The target is a PTS system fructose IIA component family protein from Bacilli.

Target sequence: MIGMILCGHGNFASGMYSAIKLIAGEQEDFATVDFSAGMSSEELKEQLLVQIAKTENGNGVVIFTDIPGGTPFNQAVLLSTENESVKIVSGTNLPLLLESSFKRDLSLTEFVSQALKSGAEGLKTFKIKETEPIREDSFGI

Starting minibinder sequence: SNSYLSEDVAEELIQYLAEQIIQNNNGYPEEIEELAEKAKKKLKSGDKDVAEVLKEFFEELDKYAV

This is the structural model for those sequences.
Amino acid sequence: MIGMILCGHGNFASGMYSAIKLIAGEQEDFATVDFSAGMSSEELKEQLLVQIAKTENGNGVVIFTDIPGGTPFNQAVLLSTENESVKIVSGTNLPLLLESSFKRDLSLTEFVSQALKSGAEGLKTFKIKETEPIREDSFGI
Amino acid sequence: SNSYLSEDVAEELIQYLAEQIIQNNNGYPEEIEELAEKAKKKLKSGDKDVAEVLKEFFEELDKYAV
């Protein structure tokens, strides 16, 4: 199954995993790396390399980051240029991660495509339509 | 040590990363564009391999990323 690594600013990774663990239980081949205050990009890359080695099992690994163009994203992209089994998803939300955790038997390409779709579909609002009139058809006929 | 990326793909990656960092409301768009152009010129000249050019580019970008 595809390895999963969460990496983001502060407690993004550990915070998201706490929710995944609550909803779906402990995850196999799944790691978190928090980009904490005072951590260098080199330290972050070293931690990502350790977790890639621990979670990679011949099926690829995906690094999920909080925002595009941030240090977690940039280091993940750099690592992906050095290892074609590493892919990146950014702009990560909980619906994305949760759906992805149930789909880890897909091909790496399909897994990334489905993750992006799940993230977009997980953004919802609720609206009540105030301007539509109540349609009156007939009295119980 | 070596990137599996072709020179053309590496150029596209350099441009993409520069754009992503600028979009994060960065105050240094000209400096980041200059870094990207410098890296692309190094790729075209053939003086350094793709992996070395990318490593240097990411090191220079580091001071502009959040």

Every structure and outcome here comes from computation, and no affinity has been measured.

## Candidate 1

We begin with two mutations in the binder's third helix: K to R at position 55 and F to V at position 58. The predicted gain is large, and this becomes the running best. K55 has no stable contact, whereas R55 lies against target L78 and forms a salt bridge with E82, despite the positive K45 nearby. The smaller V58 gives up target V77 but keeps N74 and L78. Binder D62 also trades its hydrogen bond to target S41 for bonds to N74 and Q75. Either mutation could be responsible.

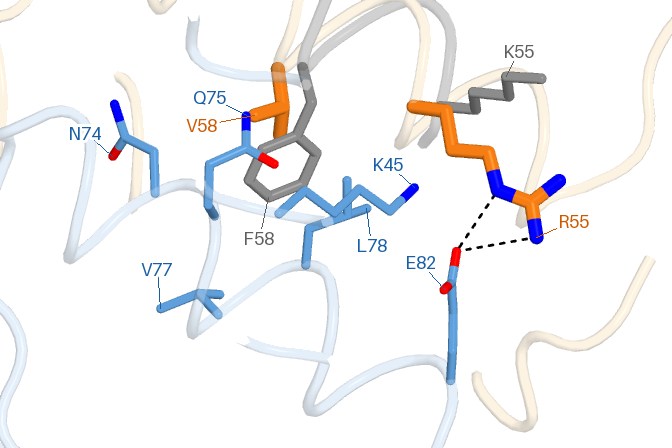
Binder positions 55 (K to R) and 58 (F to V), with old side chains gray, new ones orange, and target residues including K45, N74, L78 and E82 blue. Here and below, any dashes link polar atoms that lie close in one sampled model; some don't hold up in repeat predictions, and the text doesn't count them.

## Candidate 2

Next come Q to E at position 20, N to L at 24, R to K at 55 and D to N at 62. Predicted affinity is essentially unchanged, so the running best stays. Binder K55 loses target L78 and E82, while N62 keeps the hydrogen bonds D62 made. E20 shifts from target P68 to F73, and L24 replaces a backbone hydrogen bond with nonpolar contact. Gains and losses may be cancelling.

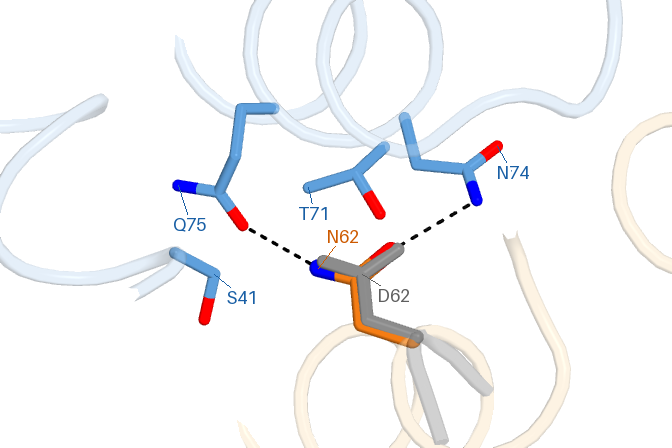
D to N at binder position 62, with target S41, T71, N74 and Q75.

## Candidate 3

Now we try L to F at position 17 and R to Q at 55. The predicted effect is strongly negative, and the binder cannot be placed reliably. In the running best, its first-helix L17 rests on target F73 and V77. A ring may be too bulky there, and neutral glutamine cannot form the salt bridge to target E82.

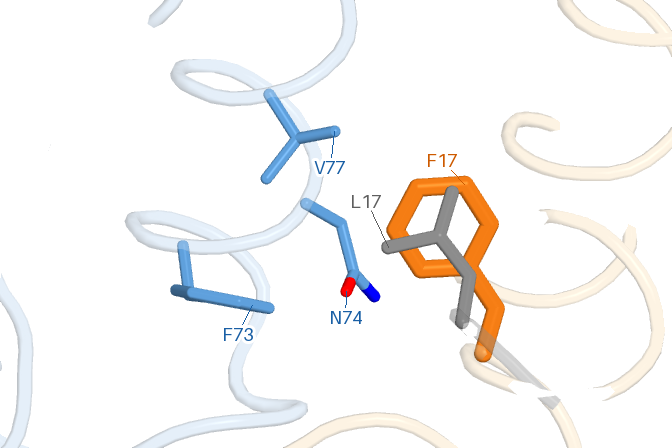
L to F at binder position 17, with target F73, N74 and V77.

## Candidate 4

This candidate makes two conservative mutations, L to M at position 13 and L to I at 17. It is predicted to bind much worse. Binder M13 moves from target V77 to T81, and I17 loses F73. The binder's N-terminal loop also loses hydrogen bonds to the target's T81 backbone. Side-chain shape, beyond hydrophobicity alone, appears to matter on this patch.

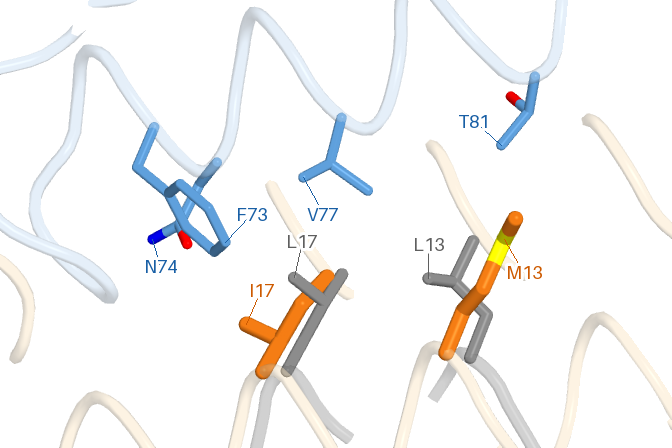
L to M at binder position 13 and L to I at 17, with target F73, V77 and T81.

## Candidate 5

Here we have Y to F at position 4, L to N at 17, R to L at 55 and A to D at 65. The calculation strongly disfavors the set and finds no dependable binding arrangement. Binder Y4 loses its hydroxyl, a polar group replaces L17 at a hydrophobic patch, the salt bridge becomes impossible, and a charge replaces A65 beside target G70. Any of these could hurt.

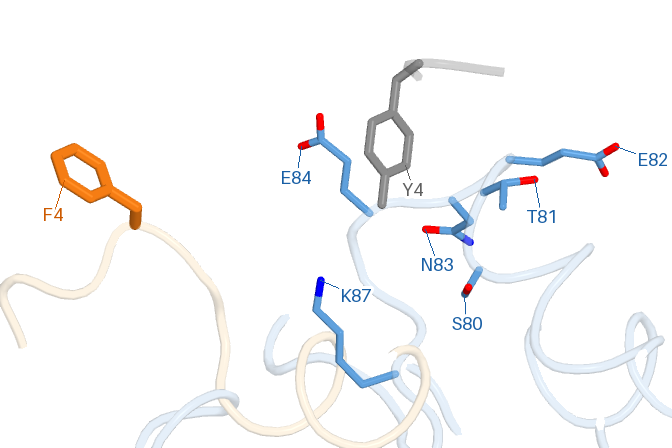
Y to F at binder position 4, laid onto the earlier design's pose, with target S80, T81, N83 and E84.

## Candidate 6

We turn to Q to F at position 20 and V to T at 66. Predicted affinity decreases sharply, and the binder's placement is uncertain. Its Q20 normally touches target P68, where a ring might crowd the loop. Its terminal V66 bonds to target H9 and T71 through backbone atoms that threonine also has, so those bonds do not explain the result.

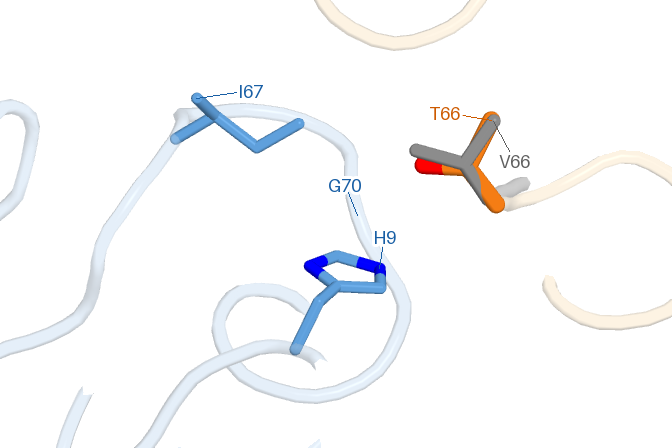
V to T at binder position 66, with target H9, I67 and G70.

## Candidate 7

The mutations are Q to K at position 20 and A to L at 65. The result is a large predicted loss. Binder K20 still touches target P68, but L65 sits on T71 instead of G70. Binder D62 abandons target T71, N74 and Q75 and returns to S41. Perhaps the larger leucine displaces this end of the binder.

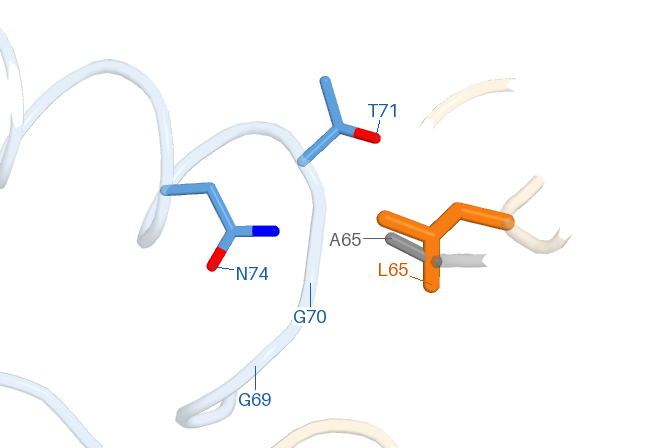
A to L at binder position 65, with target G69, G70, T71 and N74.

## Candidate 8

Back in the third helix, we try R to E at position 55 and V to Y at 58. The calculation weighs heavily against them. Binder E55 makes no lasting contact, and its charge could repel target E82. Y58 adds a hydrogen bond to the target's N74 backbone, but the binder's N-terminal loop loses its bonds to T81. A new hydrogen bond does not guarantee a better design.

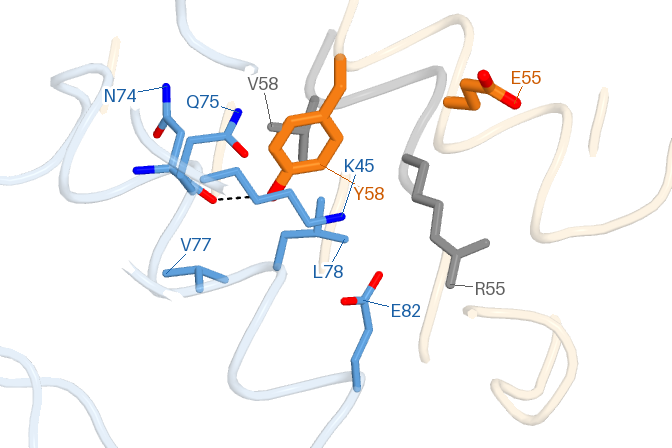
R to E at binder position 55 and V to Y at 58, with target K45, N74, L78 and E82.

## Candidate 9

Now take I to T at position 21 with D to N at 62. Predicted affinity increases greatly, giving us a new running best. Binder I21 merely touches target G69, whereas T21 hydrogen-bonds to the G69 backbone and to N74. Binder N62 keeps target T71 and N74, though not Q75. Target N74 now has partners on two binder helices. A small hydroxyl-bearing side chain plausibly suits this polar spot, but neither mutation is tested alone.

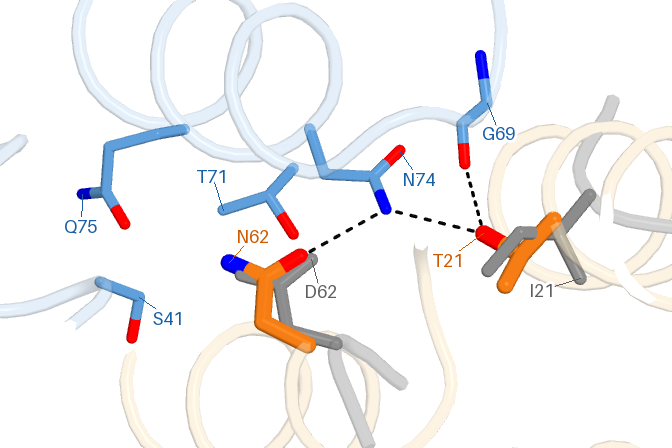
I to T at binder position 21 and D to N at 62, with target G69, T71, N74 and Q75.

## Candidate 10

We try Q to E at position 20 and D to K at 47. The predicted effect is about neutral, and neither is kept. Binder E20 rests on target P68 just as glutamine does, probably because they share a shape. Position 47, in a binder loop, has no regular target contact with either charge.

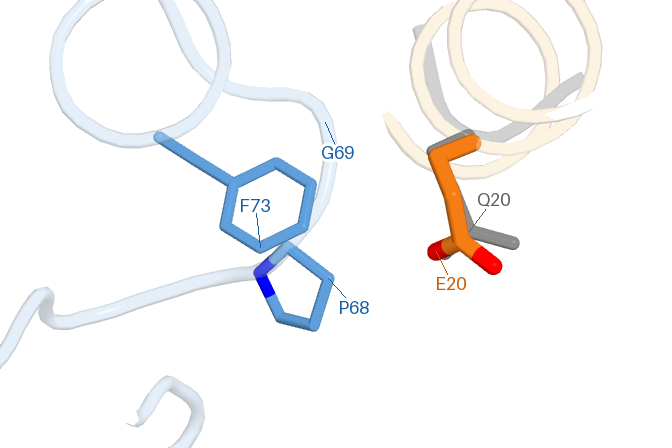
Q to E at binder position 20, with target P68, G69 and F73.

## Candidate 11

This pair is N to Q at position 62 and A to R at 65. It is predicted to bind far worse. Binder Q62 bonds to target M39 and S41 instead of N74, and R65 only grazes G69 and T71. Binder T21 loses N74 too, while L13 and L17 lose hydrophobic contacts. Longer side chains here may pull the whole interface out of register.

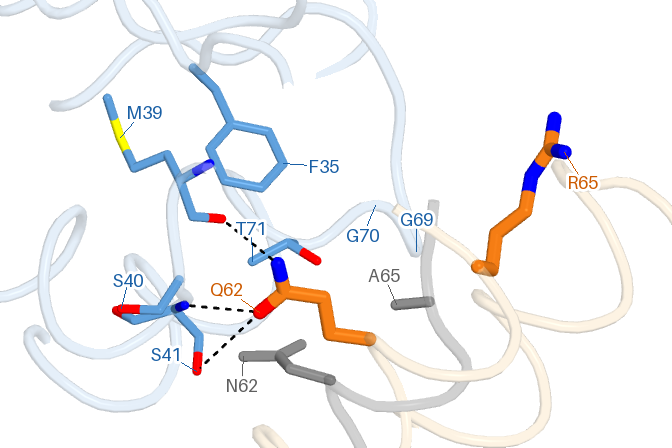
N to Q at binder position 62 and A to R at 65, with target M39, S41, G69 and T71.

## Candidate 12

Consider I to V at position 14, Q to E at 20, N to L at 24 and Y to Q at 64. Predicted affinity decreases. Binder L24 exchanges a hydrogen bond to the target's P68 backbone for contact with I67 and G69, while E20 only brushes the target. Positions 14 and 64 have no persistent target contact, so any effect from them may be indirect.

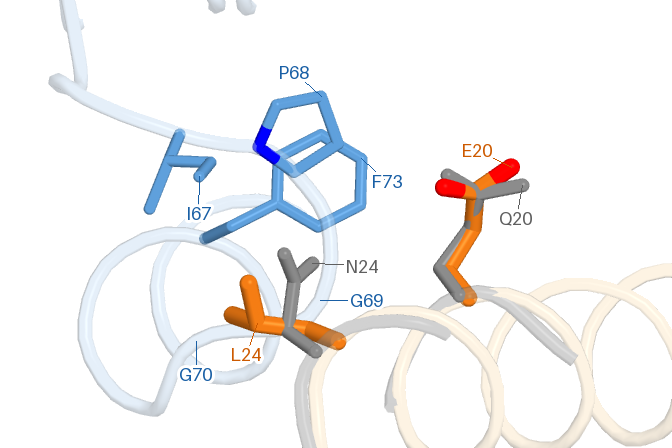
N to L at binder position 24 and Q to E at 20, with target I67, P68, G69 and F73.

## Candidate 13

Next are L to W at position 13 and Q to E at 20. The predicted effect is negative. Binder W13 still touches target V77 and E20 still touches P68, so the contacts offer little explanation. Since E20 is tolerated in candidate 10, the bulky tryptophan is the likelier cause.

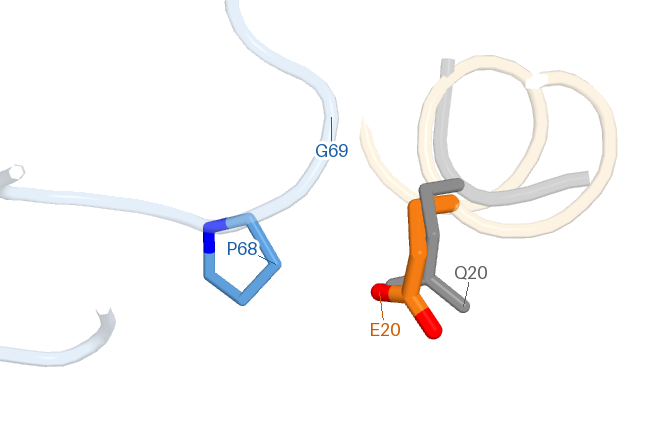
Q to E at binder position 20, with target P68 and G69.

## Candidate 14

We try L to R at position 5 and N to K at 62. A large predicted loss follows. In the binder's N-terminal loop, R5 gives up leucine's contact with target T81. K62 reaches toward target F35, M39, S40 and S41 and loses N74. As with glutamine, the longer side chain finds new partners, apparently at the expense of a more useful one.

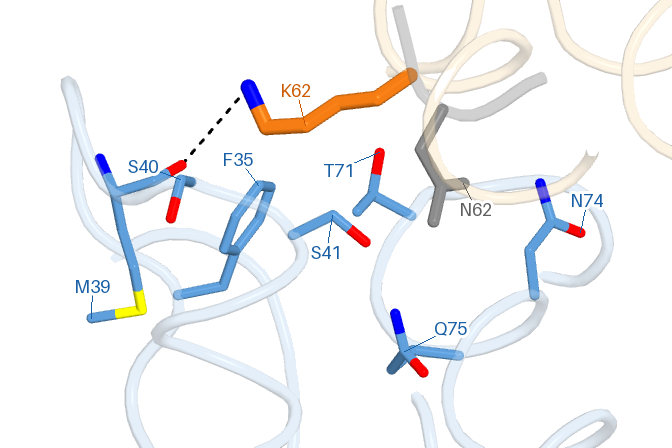
N to K at binder position 62, with target F35, M39, S40, S41 and N74.

## Candidate 15

Here the mutations are L to I at position 17 and V to F at 58. The calculation disfavors them. Binder I17 keeps target F73 and V77, and the restored F58 regains V77, so lost contacts are not the explanation. The fit may be poorer with isoleucine's branching, phenylalanine's bulk, or both.

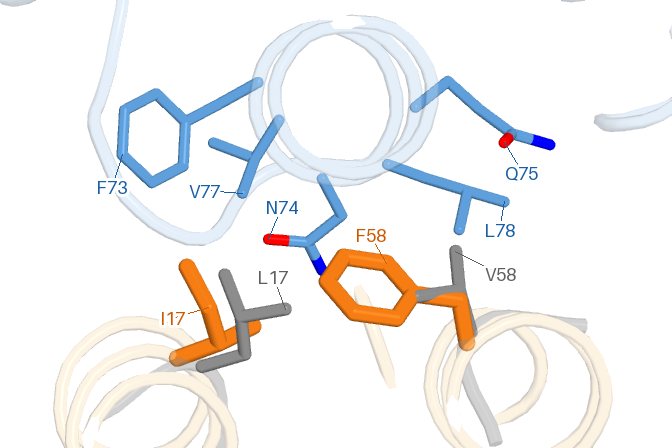
L to I at binder position 17 and V to F at 58, with target F73, N74, V77 and L78.

## Candidate 16

Now we combine N to H at position 2, I to V at 14, N to L at 24 and E to K at 59. The predicted effect is positive, and this becomes the running best. Binder L24 again trades its predecessor's hydrogen bond for contact with target I67 and G69, which may suit leucine's nonpolar surface. H2 skims target T81 and E82, while V14 and K59 make no stable contact. Candidate 12 also carries V14 and L24, so their value seems to depend on the accompanying mutations, or the gain comes from elsewhere.

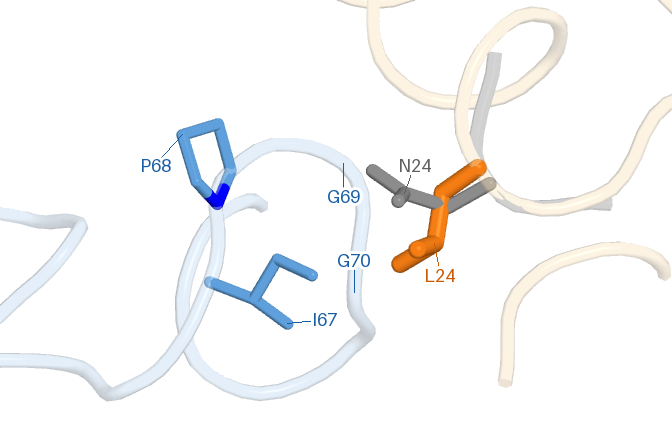
N to L at binder position 24, with target I67, P68, G69 and G70.

## Candidate 17

We try L to V at position 35, in the second helix, and Y to Q at 64. The binder is predicted to bind worse. Neither position has steady target contact before or after, so the cause may lie within the binder's own fold. Q64 also appears in the disfavored candidate 12, which makes it a suspect.

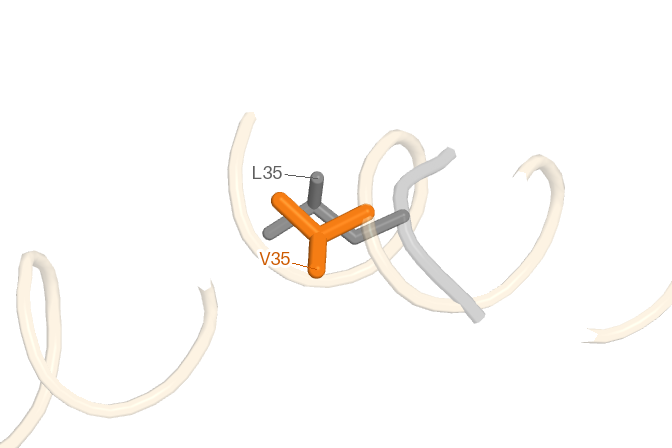
L to V at binder position 35, with no target residue close enough to draw.

## Candidate 18

This candidate has S to N at position 6 and D to K at 47. Predicted affinity holds about level, and the running best stays. Both positions lie in binder loops and make no sustained target contact, consistent with their tolerance.

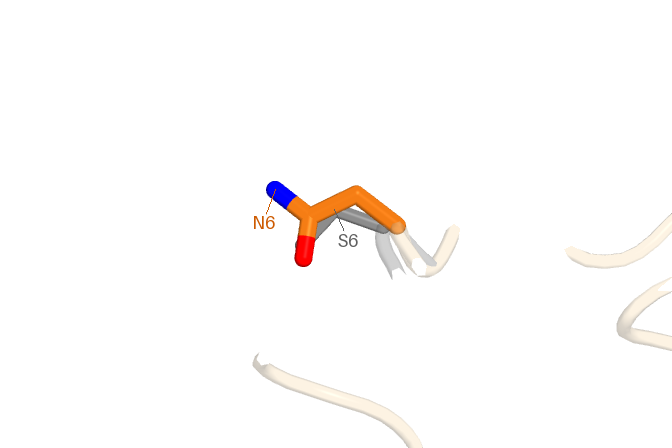
S to N at binder position 6, with no target residue close enough to draw.

## What the target wants

The overall best is candidate 16, which also carries the mutations from candidates 1 and 9. It is predicted to bind far better than the start, with a confidently modelled interface.

Final sequence: SHSYLSEDVAEELVQYLAEQTIQLNNGYPEEIEELAEKAKKKLKSGDKDVAEVLREFVKELNKYAV

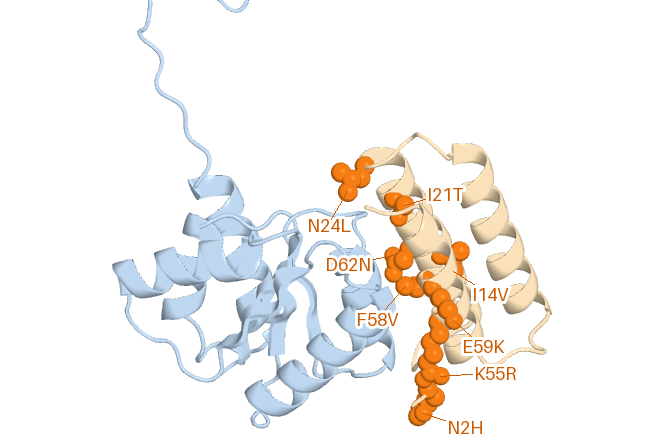
The final complex, with the target pale blue, the binder pale orange, and side chains that differ from the start as orange spheres.

The predictions favor a binder that covers the target's helix from T71 to E82 and the loop before it. Binder L13, Y16 and L17 cover target F73 and V77, with leucine preferred at both 13 and 17. A compact V58 meets target N74 and L78, and R55 supplies the reach and charge for E82. Around target N74, the calculation favors short polar side chains, T21 and N62. Binder Q20 and L24 lie along target I67 to G69, with glutamate tolerated at 20. At the ends, binder S3, Y4 and L5 hold the region around target T81, while A65 stays small and the V66 backbone bonds to target H9 and T71.

The predictions disfavor designs with aromatic bulk at binder positions 13, 17, 20 or 58, longer side chains at 62 or 65, no positive charge at 55, or glutamine at 64. Because every candidate combines mutations, these preferences are inferences. Together they favor side chains sized to keep the hydrophobic patch, the N74 hydrogen bonds and the E82 salt bridge engaged at once.